Side-chain replacements in a nanobody against an archaeal uL15/eL18 protein

The target is an archaeal large ribosomal subunit protein with a uL15/eL18 domain: MERKISKTKIEKRIQRKKDPFLVETIIKLKRTNPEVAKELAKPKRRWPAINLKDLSHVEGDTLVCGKILSAGDLESPKKIVAWSASDRAIEKIKESKGSFISLQEEIKKNPELNGLMVIR

The starting binder is a 123-residue nanobody: QLQLVESGGGLVQAGGSLRLSCTASGFARTMGWFRQGPGKEREFVASINSSGGSTYYADSVKGRFTISRDNAKNTLYLQMNSLKSEDTAVYYCAASRLLSLDGGREEDDYDYWGKGTRVTVSS

Predicted structure:
Amino acid sequence: MERKISKTKIEKRIQRKKDPFLVETIIKLKRTNPEVAKELAKPKRRWPAINLKDLSHVEGDTLVCGKILSAGDLESPKKIVAWSASDRAIEKIKESKGSFISLQEEIKKNPELNGLMVIR
Amino acid sequence: QLQLVESGGGLVQAGGSLRLSCTASGFARTMGWFRQGPGKEREFVASINSSGGSTYYADSVKGRFTISRDNAKNTLYLQMNSLKSEDTAVYYCAASRLLSLDGGREEDDYDYWGKGTRVTVSS
Repeated sequence: MERKISKTKIEKRIQRKKDPFLVETIIKLKRTNPEVAKELAKPKRRWPAINLKDLSHVEGDTLVCGKILSAGDLESPKKIVAWSASDRAIEKIKESKGSFISLQEEIKKNPELNGLMVIR
Repeated sequence: QLQLVESGGGLVQAGGSLRLSCTASGFARTMGWFRQGPGKEREFVASINSSGGSTYYADSVKGRFTISRDNAKNTLYLQMNSLKSEDTAVYYCAASRLLSLDGGREEDDYDYWGKGTRVTVSS
């Protein structure tokens, strides 16, 4: 049997979350991008923490289902979306003429997360 | 939704070879193979990303199994050589539309699964 993304599992995991902004984001994404909702519903210890040097090898505008760290540099300008980023990472992204936007802000105008290479 | 259909399983003698295929109904950025042997938990076998073709293998199959994919046909392959009785299992194709930079080694890294194809290695 082909396996589909379990919205029930996402709902059970939401009940354990204490951050109301995260819960709201997952609920919105459950309808529009359930793959990303599933990633955010995981325990935070399972979220990726990805350095800028690792993002330089990924082409195009990018969504990280976790946190951006500051090691290395972004070698070309691109839009980076993530749940969070260190202050130094945000500075380096701007220095490389790229942009950073939080996932909470991104879904306001892009609820389906179109145009982003999604990394887990 | 992404549908996955495996094929190529069968009965083979130890030391022999089999090639498994998995056809996806659409493009997936990460694809992998898992297997479940008799009385065992399902375990990771191999995975491959669409960009750059990076491949990852469980230690138990390194050097004997080769994962590959044909992106134009949305087809994933597993070439299994030097088969052992321990390789007897149902092999599952798995996929995600998300890119896994560290390789998709966990079941929870995949969103879509095939029904599996049975491989039996006789001694």

The site includes target helix residues E35, K38, E39 and R46, strand residue I50, loop residue V58 and the terminal strand from M117 to R120. Binder residues 98 to 101 lie against that strand, while the binder's D108, D109 and D111 face basic side chains. Numbering is sequential along each chain, not by an antibody scheme. All structures and binding effects here are computed predictions, not experimental measurements.

Trial 1. L101R+D108E is predicted to impair binding relative to the starting design, which remains the running best. Binder L101 rests against target I50 and I119, and D108 forms salt bridges with target K9, R13, K38 and R46. The variant has no reliable pose, but arginine plausibly suits the hydrophobic patch poorly, while glutamate keeps its charge with a longer reach.

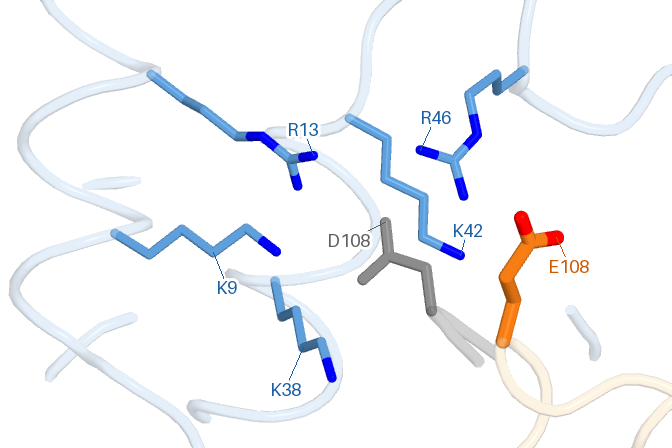
D108E beside target K9, R13, K38, K42 and R46, with the old side chain gray, the new one orange and target residues blue. Dashes in these pictures mark polar contacts in a single prediction; some don't hold up in repeat predictions, and the text doesn't count them.

Trial 2. With L98V+D100's neighboring site aside, the replacements are L98V+S100D, and predicted affinity increases. Valine gives up leucine's contact with target E35 and reaches I119, still touching E39, V118 and R120. Binder D100 adds a salt bridge to target R120, and binder L101 gains a backbone hydrogen bond to the same residue. Charge pairing, a closer fit along the strand, or both may be responsible. The pair is carried forward.

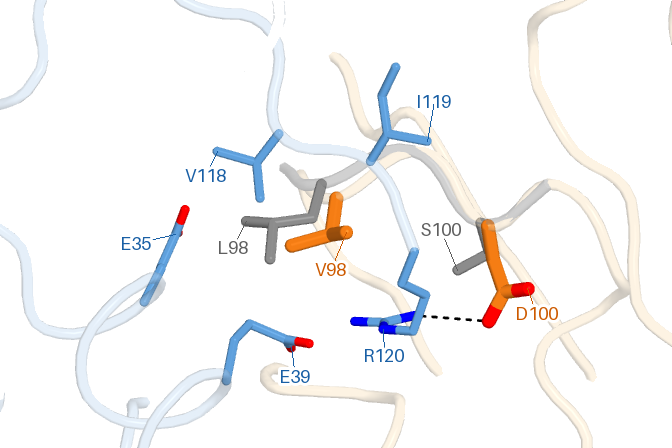
L98V+S100D with target E35, E39, V118, I119 and R120.

Trial 3. R29N+V98L makes the modelled interaction weaker and is dropped. Binder N29 still touches target M117, while the restored leucine trades target I119 for E35. Binder L101 loses its backbone bond to target R120, and salt bridges to target R13 and K42 disappear. This suggests that valine seats the loop better, although R29N may also contribute.

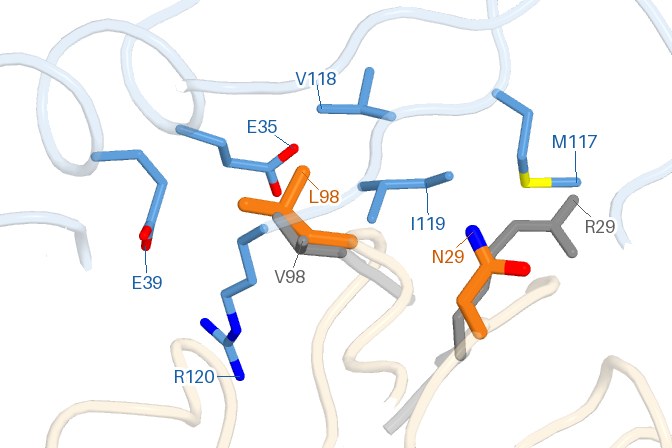
R29N+V98L with target E35, E39 and M117 to R120.

Trial 4. Predicted affinity decreases with S51F+D108I+D111G, so the running best stands. Binder F51 leans on target H57 and V58, where serine only grazes H57. However, I108 exchanges aspartate's salt bridges for packing against target K42, and G111 gives up the salt bridge to target K38 and contact with I5. These losses seem to outweigh the added packing and new polar contacts elsewhere with target E35 and R46.

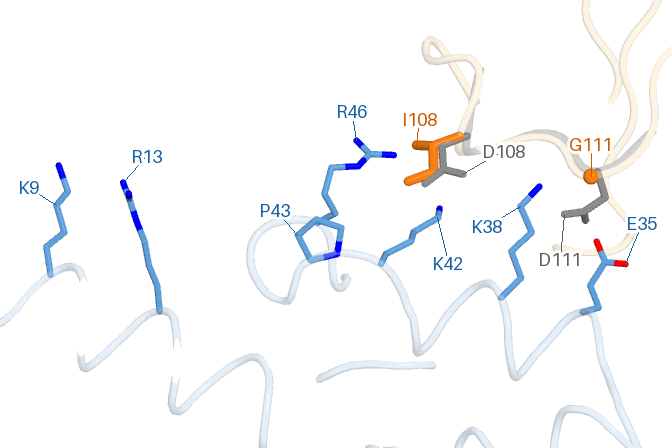
D108I+D111G among target residues including K9, R13, E35, K38, K42 and R46.

Trial 5. V98D+L101D is predicted to impair binding greatly and is discarded. In the running best, V98 and L101 together cover target I50, V118 and I119. The variant cannot be placed with confidence, but burying carboxylates against these nonpolar residues would probably be costly, since they must shed water to fit.

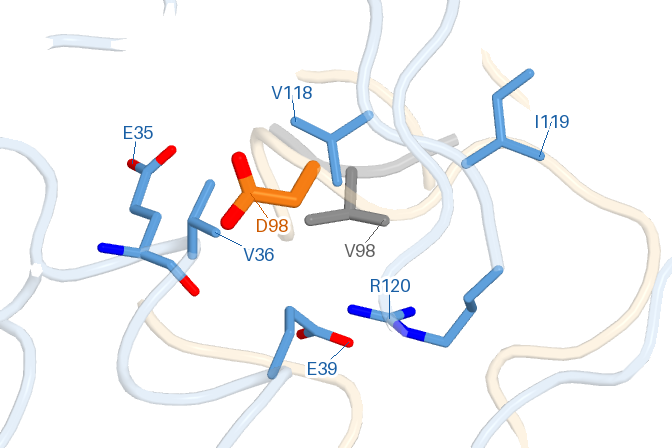
V98D, laid onto the earlier design's pose, with target E35, V36, E39 and V118 to R120.

Trial 6. The modelled interaction gets much weaker with D102G+R105Y+Y110L, which is set aside. Beforehand, binder D102 only brushes target R120, binder R105 has no lasting contact, and binder Y110 makes a backbone hydrogen bond to target K38. No dependable pose emerges, and these sparse contacts do not explain so large a loss.

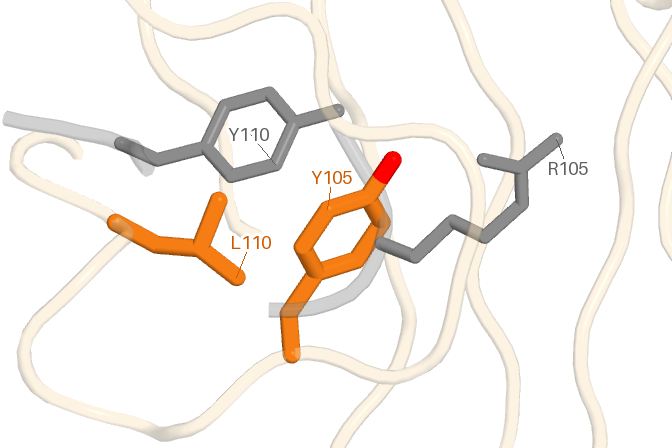
R105Y+Y110L, with no target residue near enough to draw.

Trial 7. L99G+D100M+D108F sharply decreases predicted affinity and is not kept. Binder L99 normally touches target V58 and M117 and pairs its backbone with target V118 and R120. Glycine removes that side chain and may loosen the backbone, while the other replacements remove charges used in salt bridges. With the new pose uncertain, any of these could be responsible.

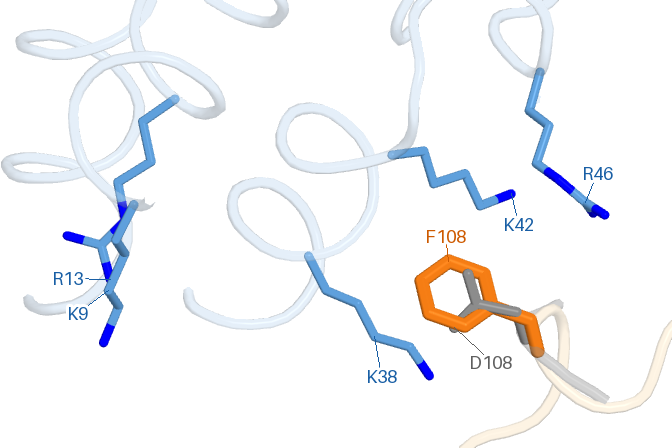
D108F with target K9, R13, K38, K42 and R46.

Trial 8. With D108Y+Y112Q, the modelled interaction becomes far weaker, leaving the running best unchanged. Tyrosine cannot reproduce binder D108's charge pairing with the target's basic patch, and glutamine may not preserve binder Y112's hydrogen bond to target E35. Both explanations are inferences, as the variant's placement is unresolved.

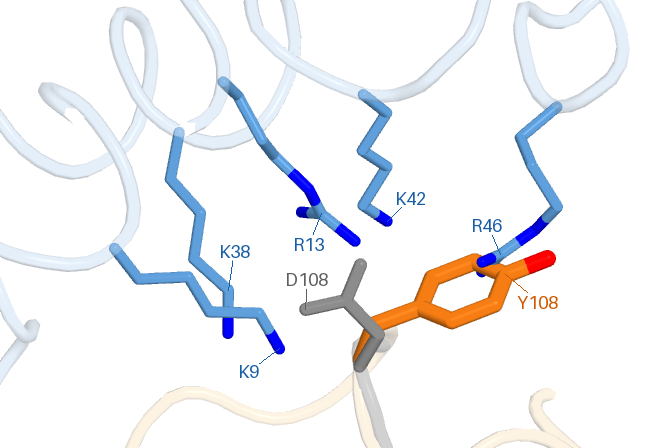
D108Y, laid onto the earlier design's pose, with target K9, R13, K38, K42 and R46.

Trial 9. L101V+D108W+D109W is predicted to impair binding severely and is dropped. Binder D109 pairs with target K42 and R46, in the basic region that D108 also faces. Tryptophans put neutral bulk there, and the shorter V101 may fall short of target I50 and I119. There is no trustworthy pose against which to check either idea.

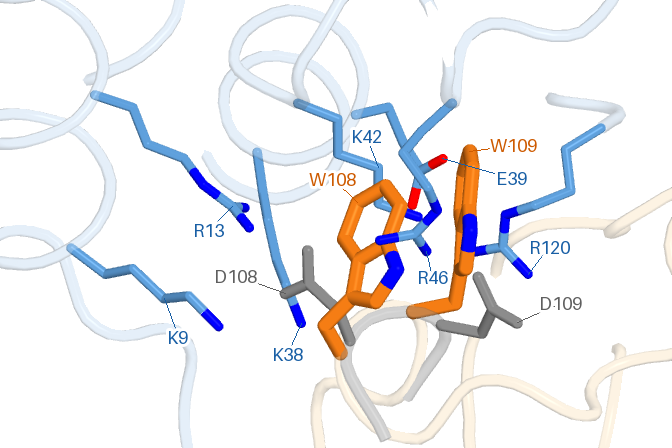
D108W+D109W, laid onto the earlier design's pose, with target residues including K38, K42, R46 and R120.

Trial 10. With R29N+N49L+D102G, predicted affinity increases greatly, and this design becomes the running best. As before, binder position 29 touches target M117, position 49 has no persistent contact, and position 102 only skims target R120. Binder D108 even loses its bonds to target R13 and K38, so the contacts do not explain the gain. R29N and D102G also appear in losing combinations, a reminder that a group's outcome is no verdict on each member.

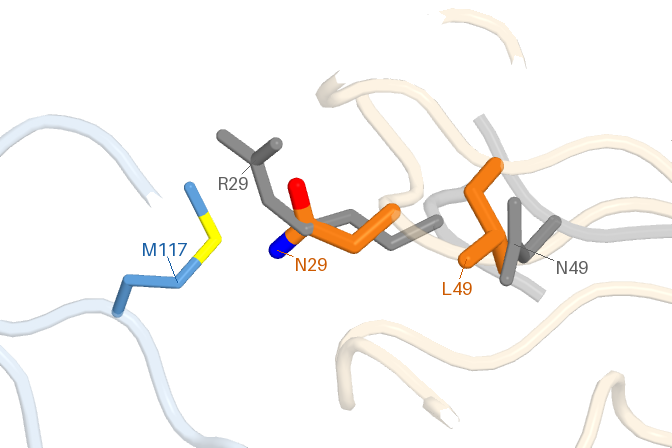
R29N+N49L with target M117.

Trial 11. L99I+G102N makes the modelled interaction much weaker and is discarded. Binder I99 keeps the backbone bonds to the target strand and still meets M117, but no longer reaches target V58 or I119. Binder N102 remains peripheral, and binder N29 loses target M117. Isoleucine branches nearer the backbone and may fill this spot less well, a loss that regained bonds to target R13 and K38 apparently cannot offset. Losing glycine's flexibility could also matter.

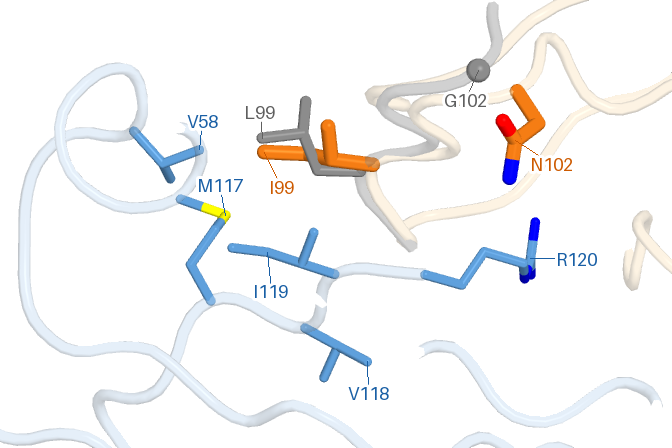
L99I+G102N with target V58 and M117 to R120.

Trial 12. Predicted affinity decreases steeply with D100S+Y112M, so the running best stays. Serine offers target R120 a hydrogen bond in place of a salt bridge. Methionine makes no stable contact, whereas tyrosine both rests against target E35 and hydrogen-bonds to it. Either loss could account for the result.

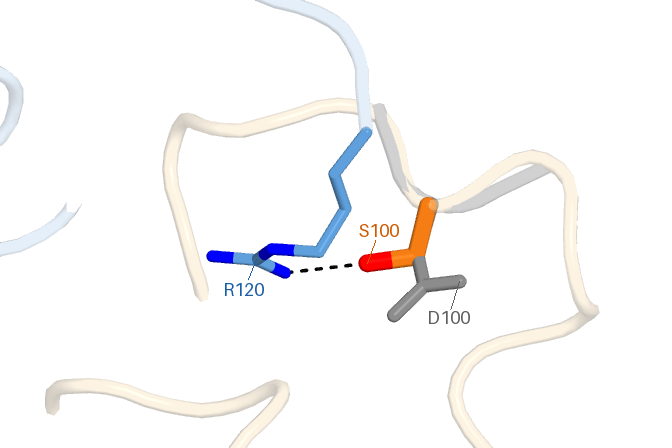
D100S with target R120.

Trial 13. R97V+V98R is predicted to impair binding greatly and is set aside. Binder R97 forms a salt bridge with target E35, which valine cannot supply. Arginine at 98 may be too large for the space between target E39 and the terminal strand. No reliable pose is found, but shifting the charge along by one residue appears to be no substitute.

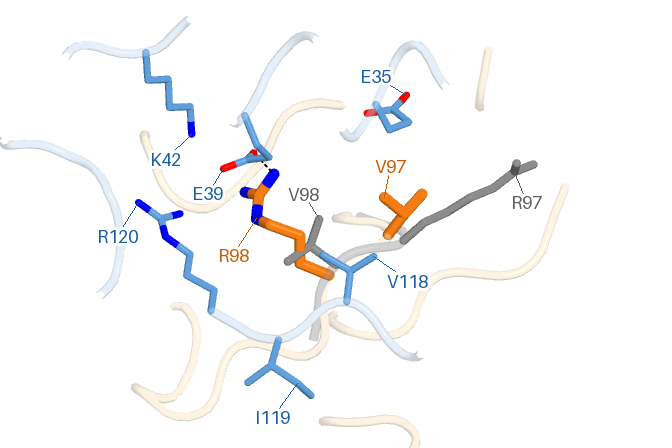
R97V+V98R with target E35, E39, K42 and V118 to R120.

Trial 14. The modelled interaction gets far weaker with V98E+D109W+Y112E, which is not kept. Binder V98 sits against target E39 and binder Y112 against target E35, so both glutamates would probably meet like charges. Tryptophan might also disturb binder D109's backbone hydrogen bond to target R120. The new contacts are too uncertain to describe.

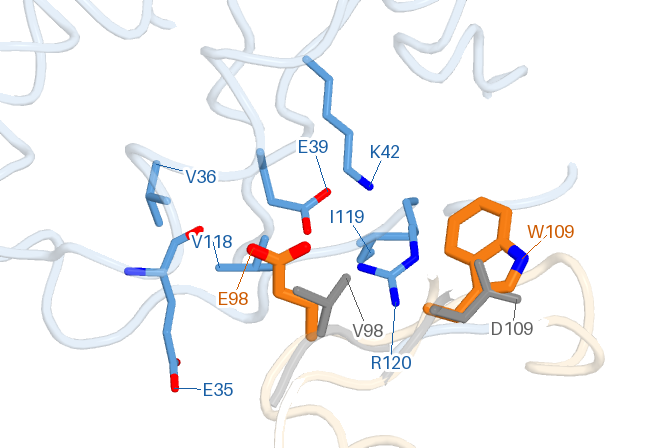
V98E+D109W, laid onto the earlier design's pose, with target residues including E35, E39, K42 and R120.

Trial 15. D100N+Y112F sharply decreases predicted affinity, and the running best is retained. Both side chains keep roughly their shape and still touch target R120 and E35, respectively. However, asparagine lacks the charge for the salt bridge, and phenylalanine lacks the hydroxyl for the hydrogen bond. Shape alone therefore seems insufficient at one or both positions.

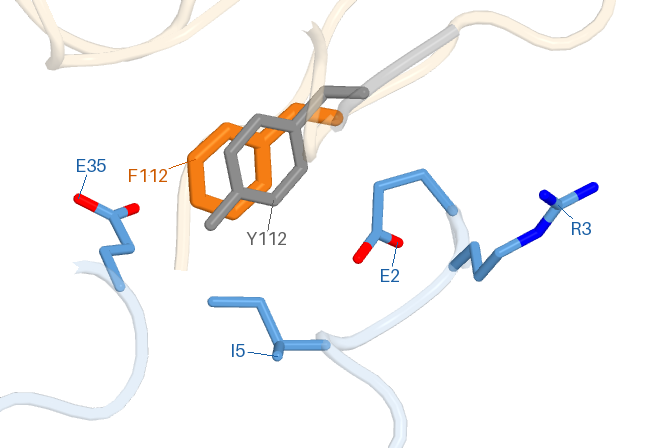
Y112F with target E2, R3, I5 and E35.

The overall best design, from trial 10, carries R29N+N49L+L98V+S100D+D102G: QLQLVESGGGLVQAGGSLRLSCTASGFANTMGWFRQGPGKEREFVASILSSGGSTYYADSVKGRFTISRDNAKNTLYLQMNSLKSEDTAVYYCAASRVLDLGGGREEDDYDYWGKGTRVTVSS

Its predicted binding is much stronger than the starting design's, and its interface is modelled with moderate confidence.

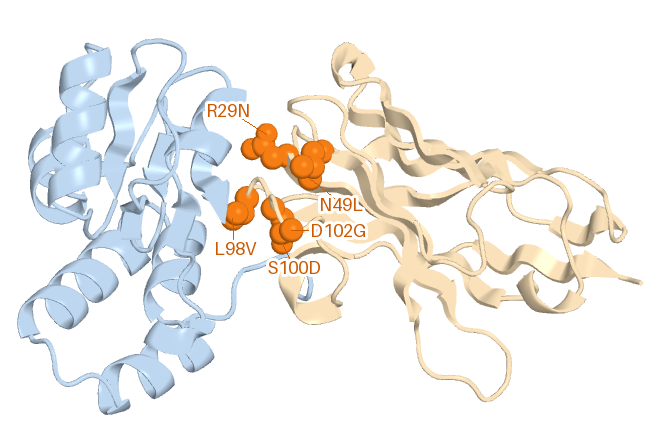
The final complex, with the target pale blue, the binder pale orange and side chains that differ from the start as orange spheres.

The predictions favor a binder that pairs its backbone with the target's terminal strand and covers the nearby nonpolar side chains, using a compact valine at 98 and leucines at 99 and 101. Around this core they favor matched polar partners: aspartate at 100 for target R120, arginine at 97 and tyrosine at 112 for target E35, and aspartate at 111 for target K38. Binder N29, L49 and G102 are favored as a set, for unclear reasons. Every combination replacing binder D108 or D109 fares worse, although D108 is not among the final design's steady contacts.

Since no replacement is tested alone, these preferences are inferences. The predictions argue against charge at binder positions 98 and 101, glycine or isoleucine at 99, acids facing target E35 and E39, and neutral bulk in place of the aspartates facing the target's basic residues.